An arginine, set in a loop between a glycine-phenylalanine pair and a proline-lysine pair, marked the site examined here on the YprB ribonuclease H-like domain-containing protein from the Parcubacteria group. The binder was a helical minibinder of 84 residues.

Target sequence: MSREVVFDIETQNTFEEVGAGNHRGLRVSLVVAYSYEDDTFRSFREEQLKDLWPLLERAERIIGYNSKFFDVPVLQNYYTGDLSRIPHLDLLEEIRRSAGFRPKLDDIARATLNTQKSGHGLEAVEWFKQVEWDKIEKYCTDDVRITRDVYEYGKTHKQVFYPDMTGNIKPIAVKFGLERVVANSEGIAAGTGMNLTLPF

Starting design: MEELIKEFGYTEEDVKEALMTEFVNSNYMVFEYYMKKGDKEKAKEYLKELGKKDMKAAVAVVVSFVMEYGADPEEFREVLEEAL

All structures and outcomes were computed, and none was confirmed by experiment. In the starting design, binder helix 3 lay across target F15, A20, F69 and F70, while helices 2 and 5 met the target segment from R96 to K104, which includes that arginine, R102. Each variant was made from, and compared with, the best design so far, called the reference. All mutations were in the binder.

## Variant S64N/M67V/E68Q

In helix 5, S64 only grazed target R102, and M67 rested on target F101. E68 formed a salt bridge with target K104 and a hydrogen bond to its backbone, but lay near the like-charged target D107. For this combination, predicted binding improved, and it became the reference.

N64 lay against R102, and both N64 and Q68 hydrogen-bonded to that residue's backbone. V67 still met F101, and Q68 still met K104. Binder E32 lost its salt bridge to K104, while binder K36 no longer sat near that positive charge. Neutral amides probably suited the loop's exposed backbone and eased repulsion from D107, although no single mutation could be credited.

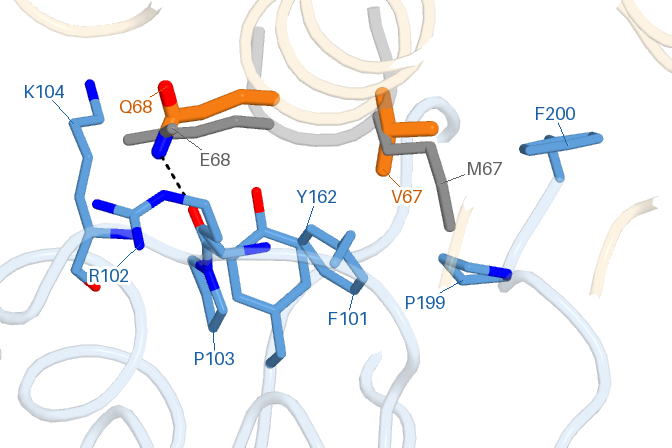
E68Q and M67V beside target F101, R102, P103 and K104, with old side chains in gray, new ones in orange and target residues in blue. Each close-up shows one of several predicted models, with close polar atoms joined by dashes; the text goes by what most predictions agree on, which may be fewer bonds.

## Variant Y46L

Y46, in helix 4, made only marginal contact with target A20. It would seem that Y46L left predicted affinity far lower, and the reference was kept.

The variant could not be placed reliably on the target. So small a contact did not explain the loss, though the aromatic ring may have supported the binder's own fold.

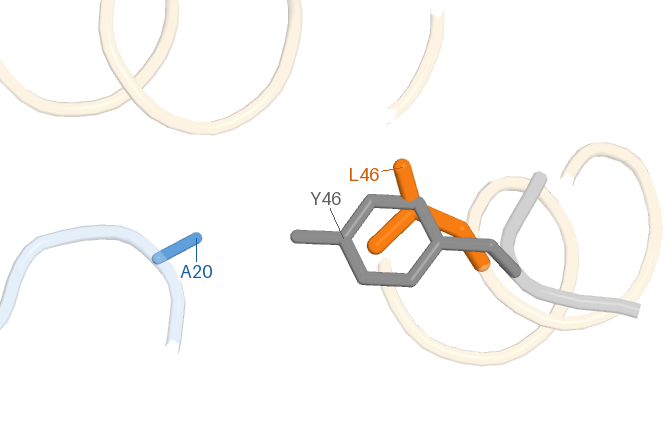
Y46L shown with target A20.

## Variant E22K/S26A/M29S

Along helix 3, E22 lay against target H23 and F69, and M29 against target F15 and F70. S26 sat on target F15 and A20 and hydrogen-bonded to the backbone of G21. The variant behaved in the model as a severely compromised binder and was set aside.

No dependable binding arrangement emerged. Removing the serine hydroxyl, stripping nonpolar cover from two phenylalanines and reversing a charge could each have contributed.

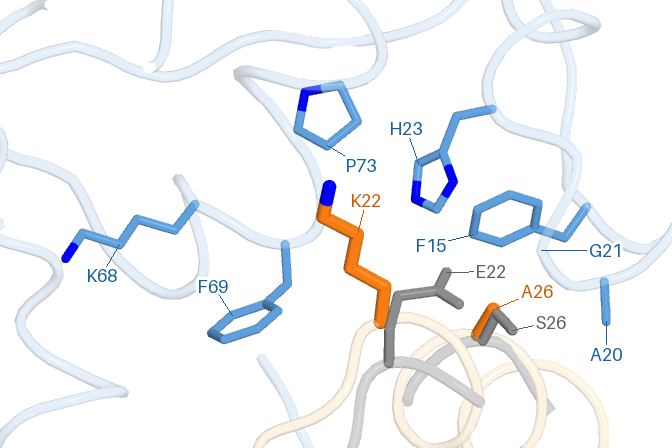
E22K and S26A near target F15, A20, G21, H23 and F69.

## Variant N64H

N64, in helix 5, leaned on target R102 and hydrogen-bonded to its backbone. Our model suggested that N64H greatly hindered recognition of the target, so asparagine stayed.

The binder's position became uncertain. Histidine can also form hydrogen bonds, but its larger, rigid ring probably could not reproduce the amide's fit against the loop.

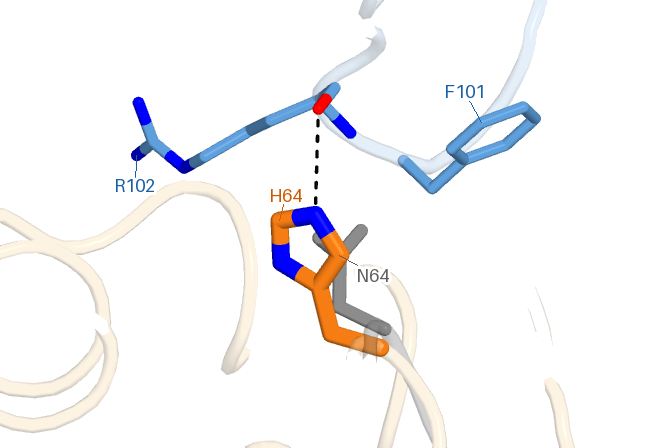
N64H beside target F101 and R102.

## Variant M20W/E22Y/M29V

M20, in helix 2, lay along target R96 and R97, with a backbone hydrogen bond to R96. In helix 3, E22 contacted target H23 and F69, and M29 target F15 and F70. Against the reference, the prediction was far worse, and nothing was carried forward.

The complex was too uncertain for contacts to be assigned. The two aromatic rings may have crowded the interface, while valine, shorter than methionine and less favorable in helices, may have failed to reach the phenylalanines.

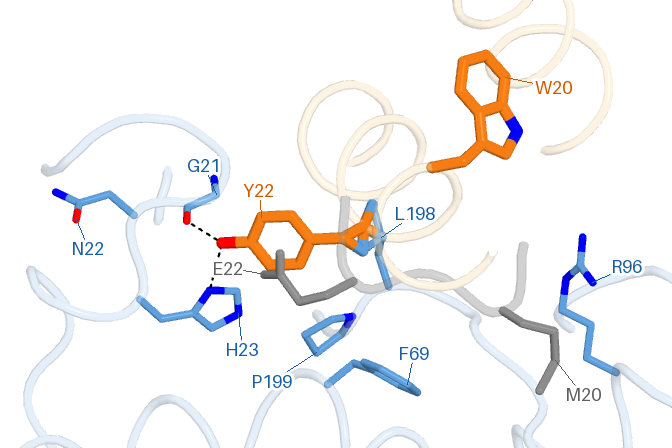
E22Y and M20W with target G21, N22, H23, F69 and R96.

## Variant E12Y/N27I

E12, in helix 2, had no persistent contact with the target, and N27, in helix 3, only brushed target A20. With this pair, predicted binding worsened sharply, and the reference stood.

The model settled on no clear placement, and the original contacts did not explain why. Exchanging two polar residues for more hydrophobic ones might have disturbed the arrangement of the binder's helices.

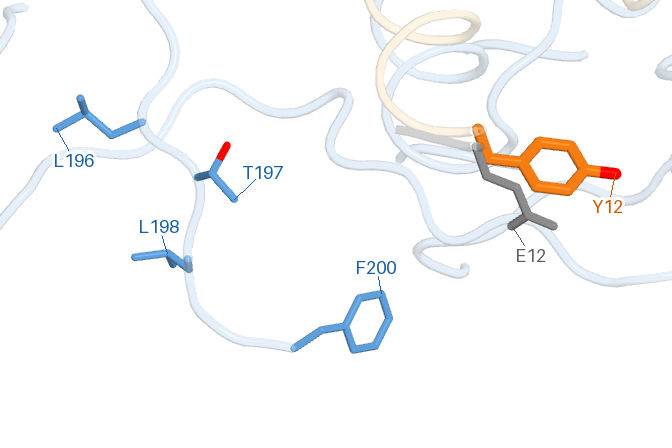
E12Y with target L196, T197, L198 and F200.

## Variant M20Q/S26F/N27L

M20 contacted target R96 and R97. S26 fitted against target F15 and A20 while bonding to the G21 backbone, and N27 lay at the edge of A20. These mutations seemed to leave computed affinity much lower and were not retained.

No trustworthy complex was obtained. Phenylalanine cannot supply serine's side-chain hydrogen bond and probably needed more room than the site offered, but the other mutations may have shared responsibility.

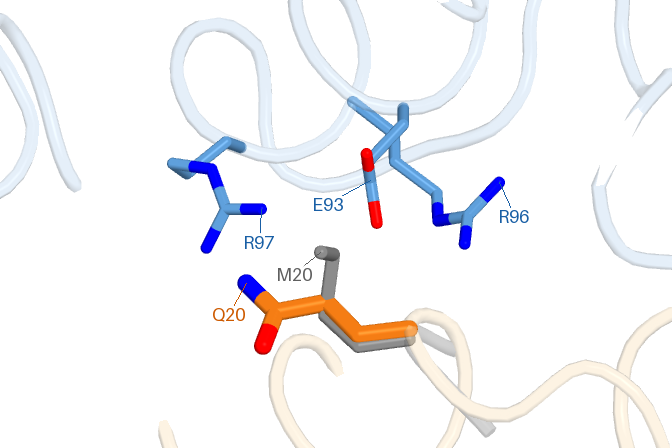
M20Q near target E93, R96 and R97, with the variant laid onto the earlier design's pose.

## Variant M20G

Here M20, at the end of helix 2 and against target R96 and R97, was changed alone. Variant M20G behaved as a greatly improved binder in the prediction and became the reference.

G20 itself only skimmed target F69 and R96. However, binder L19 gained a backbone hydrogen bond to target R102, and binder V30 gained contact with target E16. Losing the side chain, or gaining glycine's backbone freedom, plausibly let the neighboring helices seat better. This would also fit the poor rankings with tryptophan and glutamine here, although neither was tested alone.

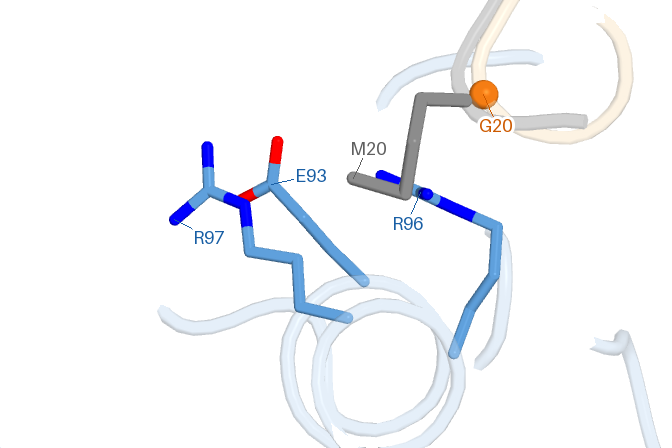
M20G near target E93, R96 and R97.

## Variant N25Y/V30W/N64V

In helix 3, N25 hydrogen-bonded to target N66 and R102 and touched F69, while V30 nestled among target F15, E16 and A20. N64 held the R102 backbone from helix 5. Our model suggested that the three mutations strongly hindered recognition, and they were dropped.

The binding orientation was unresolved. Both amides addressing R102 had been removed, and two large rings introduced at closely fitted positions, so lost hydrogen bonds and crowding were both plausible causes.

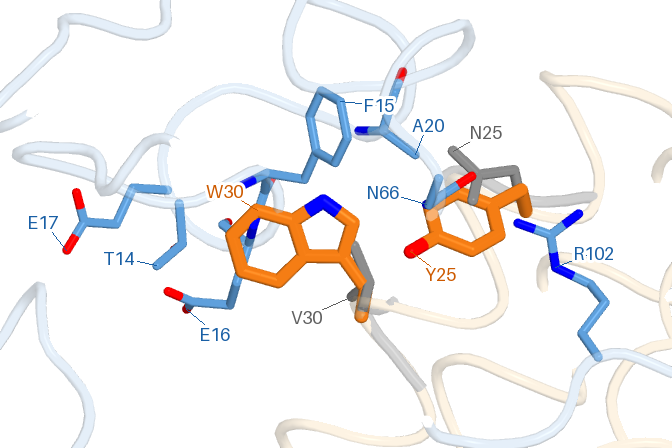
N25Y and V30W with target F15, E16, A20, N66 and R102, with the variant superposed on the earlier design's pose.

## Variant G20L/M29Q/Q68I

G20 lay just within reach of target F69 and R96, and M29 covered target F15 and F70. Q68 bonded to the backbone of target R102 and rested on K104. Relative to the reference, modelled binding was far worse, and the variant was discarded.

Its contacts could not be read with confidence. Leucine restored bulk at position 20, glutamine put a polar group into an aromatic patch, and isoleucine removed a hydrogen-bonding amide. Any of these might have been costly.

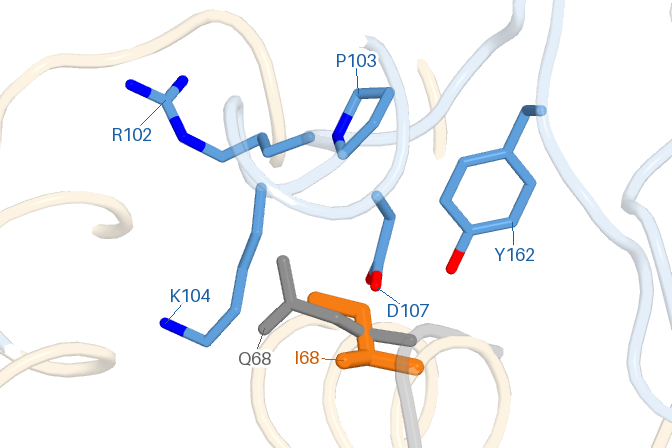
Q68I with target R102, P103, K104, D107 and Y162.

## Variant T21W/E22Y

T21, in the loop before helix 3, lightly touched target F69, and E22 lay on target H23 and F69. The predicted consequence of this pair was much weaker binding, and the reference was unchanged.

The binder shifted on the target. W21 found no lasting partner, while Y22 kept F69 but met target F200 in place of H23. Adjacent large rings may have been accommodated only by displacing the binder from a better position.

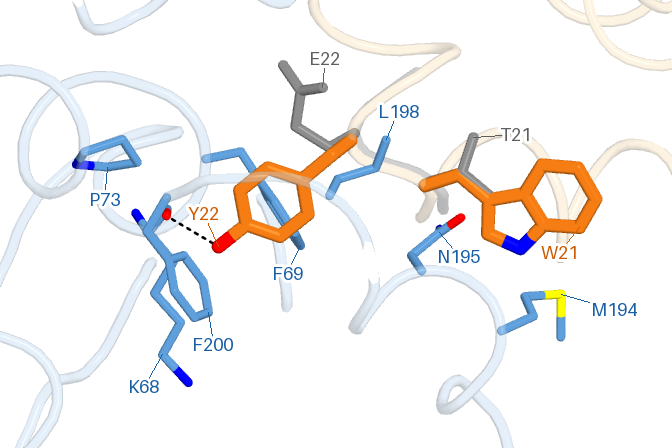
E22Y and T21W near target K68, F69, P73 and F200.

## Variant Q68D

Q68 reached from helix 5 to hydrogen-bond with the backbone of target R102, lying against target K104. Q68D appeared to leave predicted affinity far lower, so glutamine was kept.

The model gave no reliable docking. Although aspartate might have attracted K104, it was probably too short, lacked glutamine's hydrogen-bond donor and returned a negative charge to the vicinity of target D107.

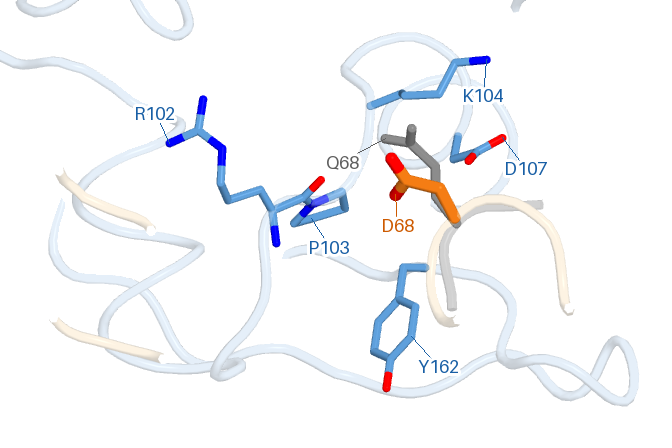
Q68D beside target R102, K104 and D107.

## Variant L19M/E22V

L19, in helix 2, lay against target F101 and R102, with a backbone hydrogen bond to the latter. E22 spanned target H23 and F69. The variant was modelled as a much poorer binder and was not adopted.

M19 preserved the contacts of leucine, whereas V22 kept F69 but lost H23. Binder Y34 also lost its hydrogen bond to target E16. A short, branched residue at the start of helix 3 may have unsettled that helix, though a cost from L19M could not be excluded.

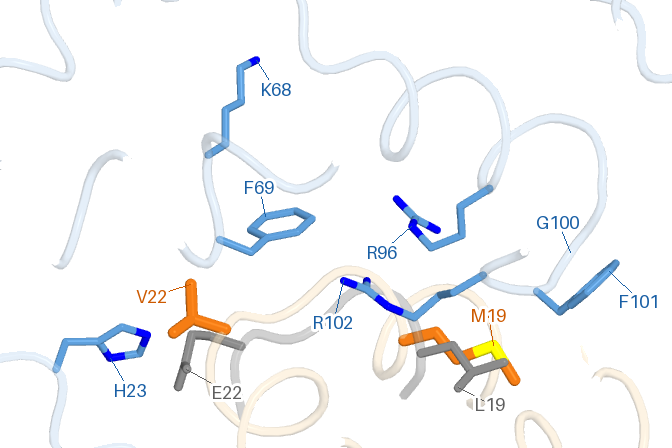
L19M and E22V with target H23, F69, F101 and R102.

## Variant N25H

N25 linked target N66 and R102 through hydrogen bonds and lay against F69 and R102. Our model suggested that N25H markedly hindered recognition, and asparagine was retained.

H25 kept the same partners, but the binder moved and its V30 lost contact with target E16. The larger ring apparently satisfied the local hydrogen bonds at the expense of the fit further along helix 3.

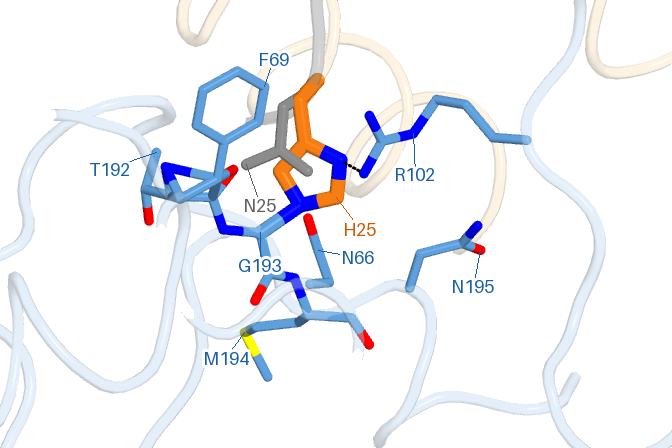
N25H among target N66, F69 and R102.

## Variant V66M/V67M

In helix 5, V66 made glancing contact with target M165, and V67 rested on target F101. Compared with the reference, predicted binding was better, and both mutations were carried forward.

M66 still only grazed M165, and M67, a return to the starting residue, still lay on F101, so the contacts did not explain the gain. Flexible methionines may have filled space more closely, but their contributions were not separated.

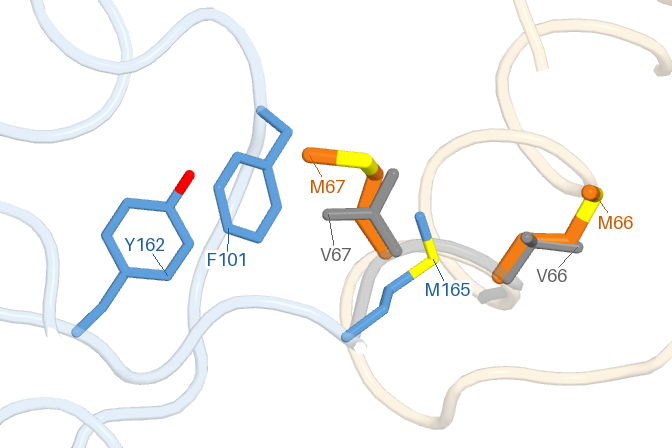
V67M and V66M near target F101, Y162 and M165.

## Final design and target preferences

The best design overall was M20G/S64N/V66M/E68Q relative to the start. It ranked far above the starting design in predicted binding, and its interface was modelled with confidence.

Final sequence: MEELIKEFGYTEEDVKEALGTEFVNSNYMVFEYYMKKGDKEKAKEYLKELGKKDMKAAVAVVVNFMMQYGADPEEFREVLEEAL

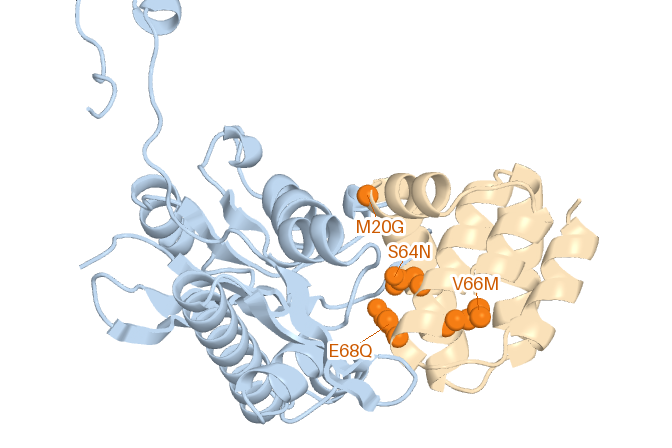
The whole final complex, with the target in pale blue, the binder in pale orange and side chains that differ from the start as orange spheres.

The predictions favored a binder that surrounded target R102 with hydrogen bonds, supplied by the backbone of L19 and the neutral amides N25, N64 and Q68. Size and charge appeared to matter, since histidine at 25 or 64 and aspartate at 68 each ranked far lower when introduced alone. Nonpolar binder residues at 19 and 67 covered target F101, and glycine was strongly preferred to methionine at 20.

Binder helix 3 carried most of the remaining interface. The favored arrangement had E22 reaching target H23 and F69, a small hydroxyl at 26 for the target G21 backbone, nonpolar M29 and V30 over target F15, and Y33 and Y34 against target E16. These preferences were less certain, resting on modelled contacts and combined mutations. The predictions argued against adding bulky aromatics at binder positions 20 to 22, 25, 26 and 30, and against assuming that a residue with little target contact, such as binder Y46, was free to change.